The target was a DUF4286 domain-containing protein from Bacteroidales.

Target sequence: MIIFNTTYHADNARKDEFIGWLKESYIPTVLEHGLLQEPQLTRIFADNEEEGTSLSLQFKSPDTQALERWHEECGEALLAEMQKRFGDQVLGFSTLLEVIDL

Starting antibody Fv, numbered sequentially along each chain: VH: QVQLVQSGAEVKKPGASVKVSCKASGYTLKSGSINWVRQAPGQGLEWMGEIFIINNIIYYDEKFQGRVTMTRDTSISTAYMELSRLRSDDTAVYYCAREIYSSNYYSNYWGQGTTVTVSS VL: DIQMTQSPSFLSASVGDRVTITCRASQSISNWLAWYQQKPEKAPKRLIYKASTLQSGVPSRFSGSGSGTEFTLTISSLQPEDFATYYCQQDNKYPLTFGQGTKLEIK

This is the structural model for those sequences.
Amino acid sequence: MIIFNTTYHADNARKDEFIGWLKESYIPTVLEHGLLQEPQLTRIFADNEEEGTSLSLQFKSPDTQALERWHEECGEALLAEMQKRFGDQVLGFSTLLEVIDL
Amino acid sequence: QVQLVQSGAEVKKPGASVKVSCKASGYTLKSGSINWVRQAPGQGLEWMGEIFIINNIIYYDEKFQGRVTMTRDTSISTAYMELSRLRSDDTAVYYCAREIYSSNYYSNYWGQGTTVTVSS
Amino acid sequence: DIQMTQSPSFLSASVGDRVTITCRASQSISNWLAWYQQKPEKAPKRLIYKASTLQSGVPSRFSGSGSGTEFTLTISSLQPEDFATYYCQQDNKYPLTFGQGTKLEIK
Repeated sequence: MIIFNTTYHADNARKDEFIGWLKESYIPTVLEHGLLQEPQLTRIFADNEEEGTSLSLQFKSPDTQALERWHEECGEALLAEMQKRFGDQVLGFSTLLEVIDL
Repeated sequence: QVQLVQSGAEVKKPGASVKVSCKASGYTLKSGSINWVRQAPGQGLEWMGEIFIINNIIYYDEKFQGRVTMTRDTSISTAYMELSRLRSDDTAVYYCAREIYSSNYYSNYWGQGTTVTVSS
Repeated sequence: DIQMTQSPSFLSASVGDRVTITCRASQSISNWLAWYQQKPEKAPKRLIYKASTLQSGVPSRFSGSGSGTEFTLTISSLQPEDFATYYCQQDNKYPLTFGQGTKLEIK
């Protein structure tokens, strides 16, 4: 079980629009595609909130092969859309987390 | 081989509408985006809008003042652009251009163009 | 809207020459710039995307460089089939915009 986490930093002027787009378009598109599930969107507490807002968006993937296929079929197009809509006012980086049973 | 095949040339009167089709050949239109670009005689390229296939979200250039509508039908691998309330300065070649986004590189394919002539 | 300005508008050159075409954006577009080649009565063909990434199947004599507001397309040794009109396009922010074009002619 892999958690696909993306940390976004959004300009405060665009943050509400970006969150709206994630909720209304990005997340529904990912869920409709079906390889990634269980979205969680959170705000990250950060020292420099005057410069922007940090968000974490996480999905669960069964394995790295499903995530790679998702990128090819869905994710790259969504990233291109995000870039053209928000430009440099939203920056993101992704991390993969392996779930360790407790 | 991927090809985009567009509908044939059209002659229209001012005030009419035109609908240009763009059919993917070689594989199914499931992902990526379609851009619509026009070129008036002797002029440069002008971007009109982009439709994302997977989520059906559309971005228009506002200079068309709500006269353009872009749609897609994935069951027949076809995208459409409709331009209404035609004016003489809408005379141009209209292109569809497909963008395919891959993890390592992007692919870009253009239709052959559709000539639309608007004359009184 | 981001305005894209190409220089020169017309260029006359000989086979074998090195040619350079420049493109300036009215605001930063990072590296989100593409170069297109268009021959008469043909659809455009993308040569380069993301400022410097060569499209598959495009000859290596074509190269792109730049970031921010200034970009260049270079043809290292001009071939007969390279006489065409060249366009830059930004795809950083909607609406997407093209430069006015550079017509490259035989000297």

All structures and binding effects described here were predicted by computation, and none was measured in a laboratory.

## Variant 1: VH Y106→R

Under VH Y106→R, predicted affinity moved upward. The CDR-H3 tyrosine had only grazed target E76, and the arginine only grazed target A80, while VH S103 stopped packing against E76. These contacts did not explain the gain, though a positive charge may have suited this acidic stretch of the target. This variant became the template.

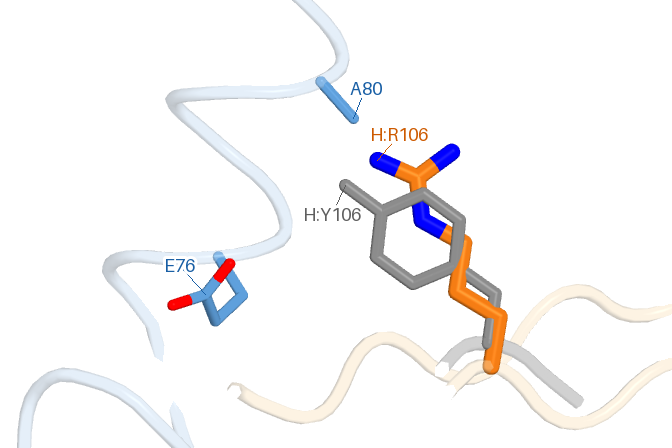
VH Y106→R with target E76 and A80, showing the old side chain in gray, the new one in orange and target residues in blue. The close-ups each come from a single predicted structure, whose polar contacts are dashed; only those that persist from model to model count as bonds in the text.

## Variant 2: VH Y59→F

Edited by VH Y59→F, the binder was predicted to bind far less strongly. The CDR-H2 tyrosine had hydrogen-bonded to target E81 and R85 and packed against both. With phenylalanine, the binder could not be placed reliably. Only the hydroxyl had been removed, which suggested that its bonds helped anchor the interface. The edit was dropped.

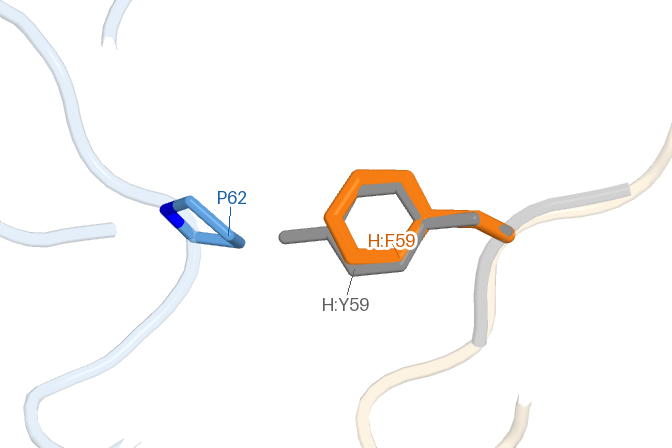
VH Y59→F with target P62, the old binder laid onto the new pose.

## Variant 3: VH I54→D

The VH I54→D edit seemed to hurt modelled binding badly. Isoleucine in CDR-H2 had rested against target T29 and C74, whereas aspartate scarcely reached T29. A short, charged side chain was probably a poor match for this uncharged patch. The template kept isoleucine.

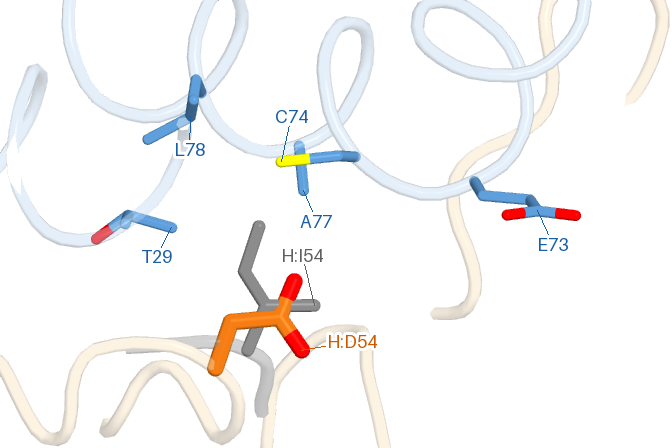
VH I54→D with target T29, C74 and nearby residues.

## Variant 4: VH E50→T

The effect of VH E50→T on computed binding was strongly negative. The CDR-H2 glutamate had formed a salt bridge with target K84, but the shorter, neutral threonine held no stable contact. The pose shifted, costing the hydrogen bond from VH Y101 to K84, the backbone bond from VH S103 to target E72, and the packing of VL Y94 against target R85. The charge pair appeared to align the wider interface, and glutamate stayed.

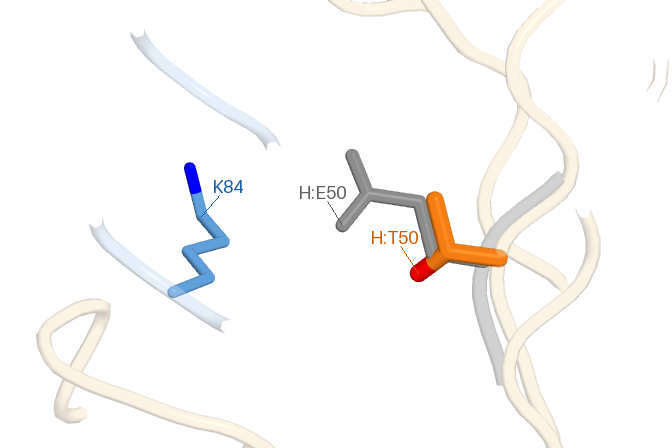
VH E50→T with target K84.

## Variant 5: VH I54→Y and VL D91→E

Under VH I54→Y and VL D91→E, predicted affinity moved downward. Tyrosine lay against target T29 and C74, as isoleucine had. In CDR-L3, the glutamate traded a marginal contact with target K84 for a backbone hydrogen bond to target Q83. VH Y59 lost its bond to target R85, a possible cause of the decline that could not be assigned to either edit. Neither was kept.

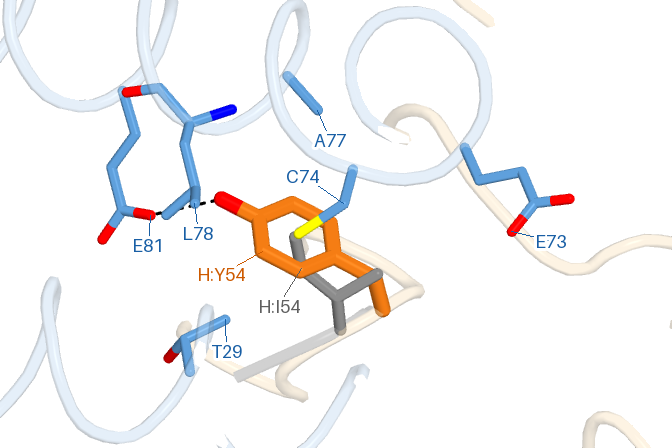
VH I54→Y with target T29, C74 and surrounding residues.

## Variant 6: VH Y101→H

With VH Y101→H, the binder was expected to hold the target much less strongly. This CDR-H3 tyrosine had stretched across target E76, A77 and A80 and hydrogen-bonded to K84. Histidine gave no dependable binding geometry, perhaps because its smaller, more polar ring could not do both jobs. The template was unchanged.

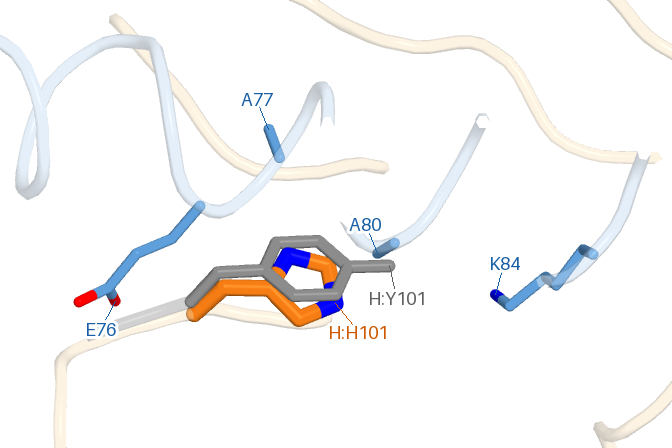
VH Y101→H with target E76, A77, A80 and K84.

## Variant 7: VH S102→L and VL N92→P

Together, VH S102→L and VL N92→P seemed to hurt predicted binding severely. The CDR-H3 serine had hydrogen-bonded to target E72, and the CDR-L3 asparagine to target Q83 through both backbone and side chain. The new complex was too uncertain to interpret. Leucine lacks a hydroxyl and proline a backbone NH, so either edit could have been responsible. Both were discarded.

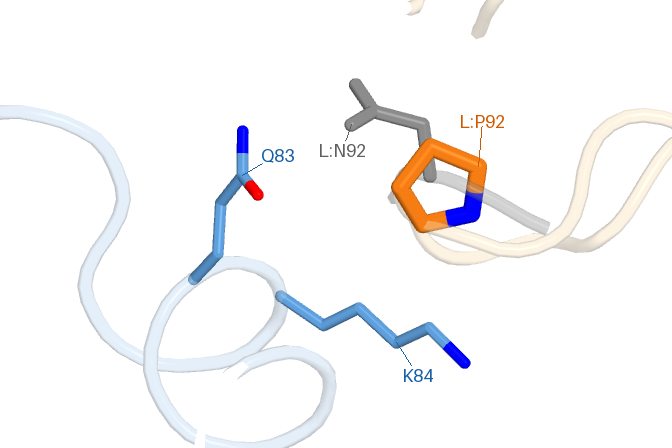
VL N92→P with target Q83 and K84, the old binder laid onto the new pose.

## Variant 8: VH Y59→D

The modelled effect of VH Y59→D on binding was sharply negative. Aspartate formed a salt bridge with target R85, but gave up the tyrosine's hydrogen bond to target E81 and its packing on both residues. VL Y94 also lost its packing against R85. One charge pair apparently could not replace a ring that engaged two residues, so tyrosine remained.

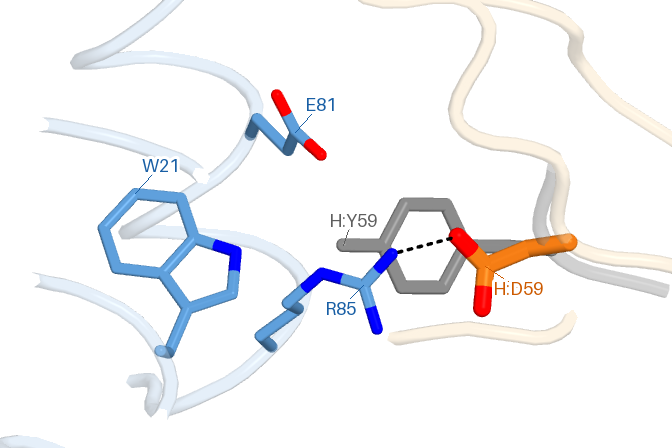
VH Y59→D with target W21, E81 and R85.

## Variant 9: VH S31→T and VH S102→R

Under VH S31→T and VH S102→R, computed affinity rose. In CDR-H1, serine had merely brushed target E73, whereas threonine hydrogen-bonded to its backbone. In CDR-H3, arginine replaced a hydrogen bond to target E72 with packing and a salt bridge. Both plausibly improved the fit to this acidic patch, though their contributions were not separated. Both joined VH R106 in the template.

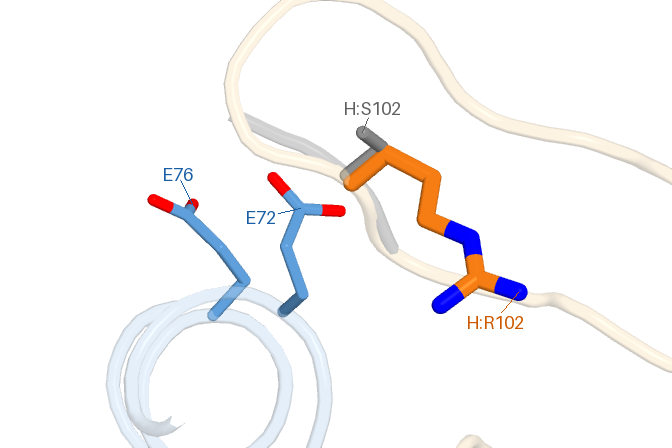
VH S102→R with target E72 and E76.

## Variant 10: VH T31→N and VH R102→S

Edited by VH T31→N and VH R102→S, the binder was predicted to bind less strongly. Asparagine only skimmed target E72 and E73, losing threonine's bond to the E73 backbone. Serine returned to a simple hydrogen bond with E72, and VH N55 lost a bond it had made to target S25 in the template. The result supported the previous pair without isolating either member, and that pair stayed.

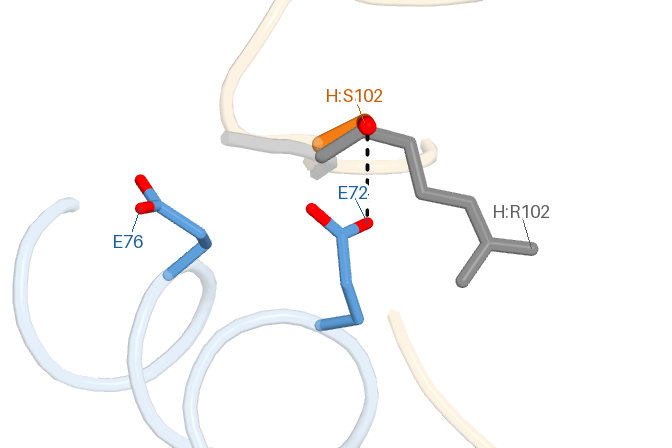
VH R102→S with target E72 and E76.

## Variant 11: VH Y101→F

The VH Y101→F edit appeared to hurt computed binding. Phenylalanine still covered target E76, A77 and A80 but had no hydroxyl for K84. Target E72 lost its packing with VH R102 and its backbone bond from VH S103, and the bond from VH N55 to target S25 disappeared. The ring alone seemed to do only part of tyrosine's work. The edit was not carried forward.

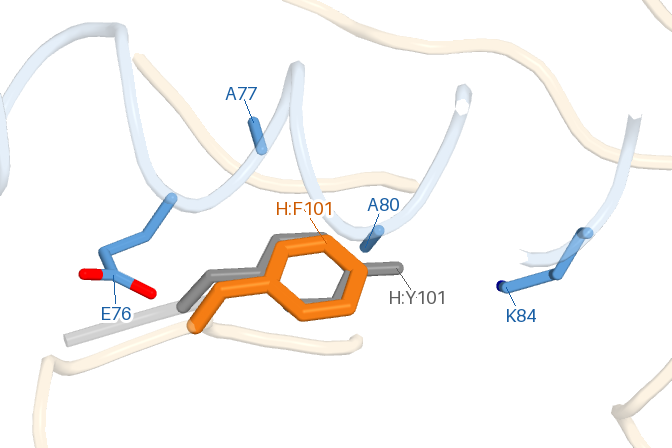
VH Y101→F with target E76, A77, A80 and K84.

## Variant 12: VH Y101→N

The effect of VH Y101→N on predicted binding was large and negative. Asparagine made only glancing contact with target E76, giving up both the ring's packing and the bond to target K84. VH S103 lost both bonds to target E72, and VH N55 its bond to target S25. The milder loss with phenylalanine implied that the large ring mattered in its own right. The template kept tyrosine.

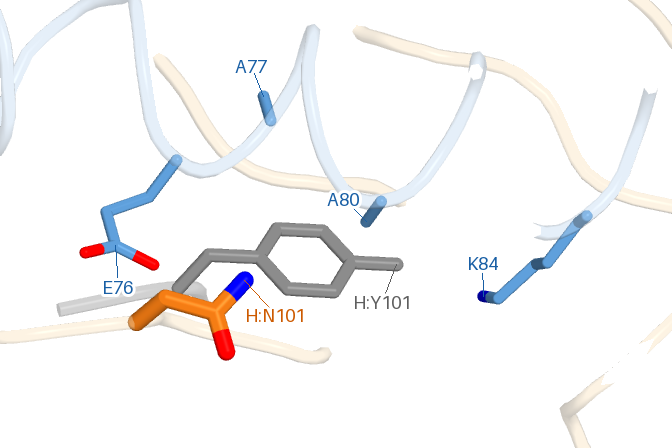
VH Y101→N with target E76, A77, A80 and K84.

## Variant 13: VH Y59→L and VL Y94→A

Under VH Y59→L and VL Y94→A, modelled affinity fell. Leucine leaned on target K84 instead of engaging E81 and R85. In CDR-L3, alanine kept the backbone-to-backbone bond with K84 but lost the ring's packing on K84 and R85.

Elsewhere, VH E50 gained packing on target K84, VH F52 on target A80, and VL W32 a hydrogen bond to target Q83. VH N55 lost its bond to target S25, and VH R102 its packing on target E72. The new contacts apparently fell short of replacing two tyrosines, and neither edit was retained.

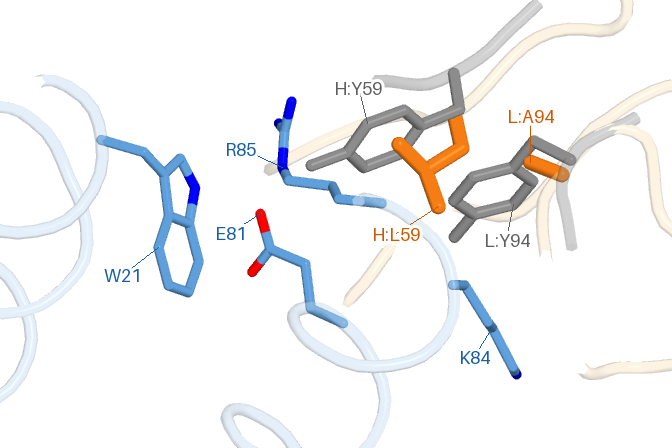
VH Y59→L and VL Y94→A with target W21, E81, K84 and R85.

## Variant 14: VH N104→G and VL Y94→F

With VH N104→G and VL Y94→F, the binder was expected to bind about as strongly as before. Neither residue at VH 104, in CDR-H3, made lasting contact with the target. Phenylalanine preserved the backbone bond to target K84 and the packing on K84 and R85, suggesting that this hydroxyl was dispensable. VH S103 lost a bond to target E72 and VL L96 its packing on K84, at no evident net cost. The template stood.

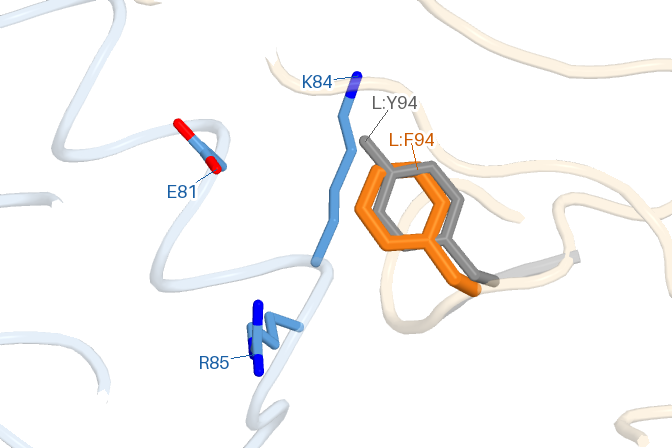
VL Y94→F with target E81, K84 and R85.

## Variant 15: VH N55→Q

The VH N55→Q edit seemed to hurt predicted binding greatly. Glutamine kept the hydrogen bond to target E81 and the packing on T29, and it reached L78, but lost the bond to S25. Its CDR-H2 neighbours also lost packing, VH I54 on target T29 and VH I57 on target E81. The extra methylene may have pushed the loop out of its close fit. Asparagine stayed.

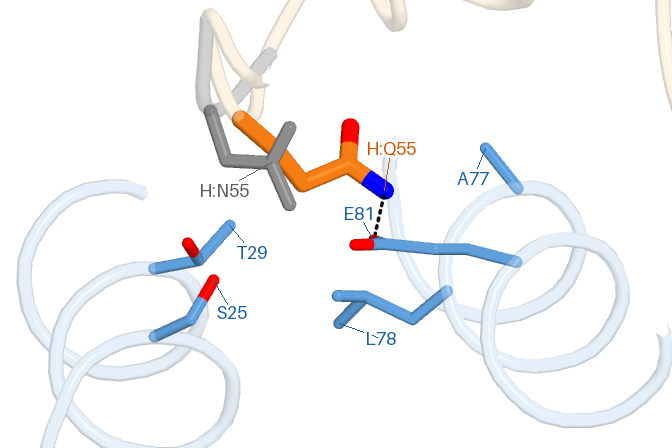
VH N55→Q with target S25, T29, A77, L78 and E81.

## Variant 16: VL K93→L

The computed effect of VL K93→L on binding was positive. The CDR-L3 lysine had made only faint contact with target K84, whereas leucine settled against target F86. The gain probably came from this hydrophobic contact, perhaps helped by removing a positive charge near K84. VH N55 lost its bond to target S25, so that bond did not appear essential. The edit entered the template.

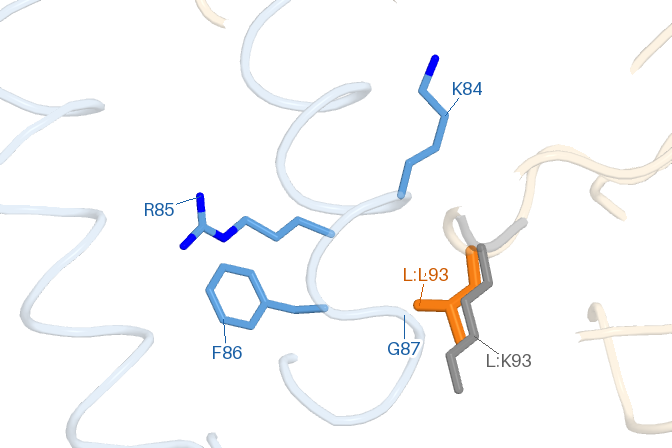
VL K93→L with target K84, R85, F86 and G87.

## The final template

The best design was variant 16, which carried VH S31→T, VH S102→R, VH Y106→R and VL K93→L. It was predicted to bind far better than the start, and its interface was modelled with confidence.

Final sequence: VH: QVQLVQSGAEVKKPGASVKVSCKASGYTLKTGSINWVRQAPGQGLEWMGEIFIINNIIYYDEKFQGRVTMTRDTSISTAYMELSRLRSDDTAVYYCAREIYRSNYRSNYWGQGTTVTVSS VL: DIQMTQSPSFLSASVGDRVTITCRASQSISNWLAWYQQKPEKAPKRLIYKASTLQSGVPSRFSGSGSGTEFTLTISSLQPEDFATYYCQQDNLYPLTFGQGTKLEIK

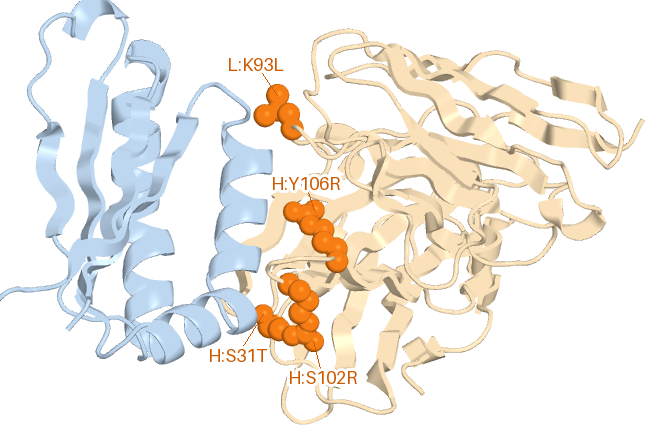
The whole final complex, with the target in pale blue, the binder in pale orange and side chains that differ from the start as orange spheres.

## What the target wanted from a binder

The predictions favored a binder that surrounded target K84, with glutamate at VH 50 for the salt bridge, tyrosine at VH 101 for a hydrogen bond and packing along the helix, and an aromatic ring at VL 94, where phenylalanine seemed acceptable. Target E81 and R85 were best served by tyrosine at VH 59. Near target T29, the preferred CDR-H2 had hydrophobic isoleucine at VH 54 and compact asparagine at VH 55. On the light-chain side, VL W32 and VL N92 held target Q83, and leucine suited VL 93 beside target F86.

Toward the acidic target residues E72, E73 and E76, the predictions favored arginine at VH 106 and the pairing of VH T31 with VH R102. In the final model, VH R102 packed against E72 without the earlier salt bridge, while VH S103 supplied the hydrogen bonds.

The predictions weighed against removing the hydroxyl or ring at VH 59 or VH 101, removing the charge at VH 50, placing an acid at VH 54, lengthening VH 55, and combining leucine at VH 102 with proline at VL 92. At closely fitted positions, even one oxygen fewer or one methylene more was predicted to be costly.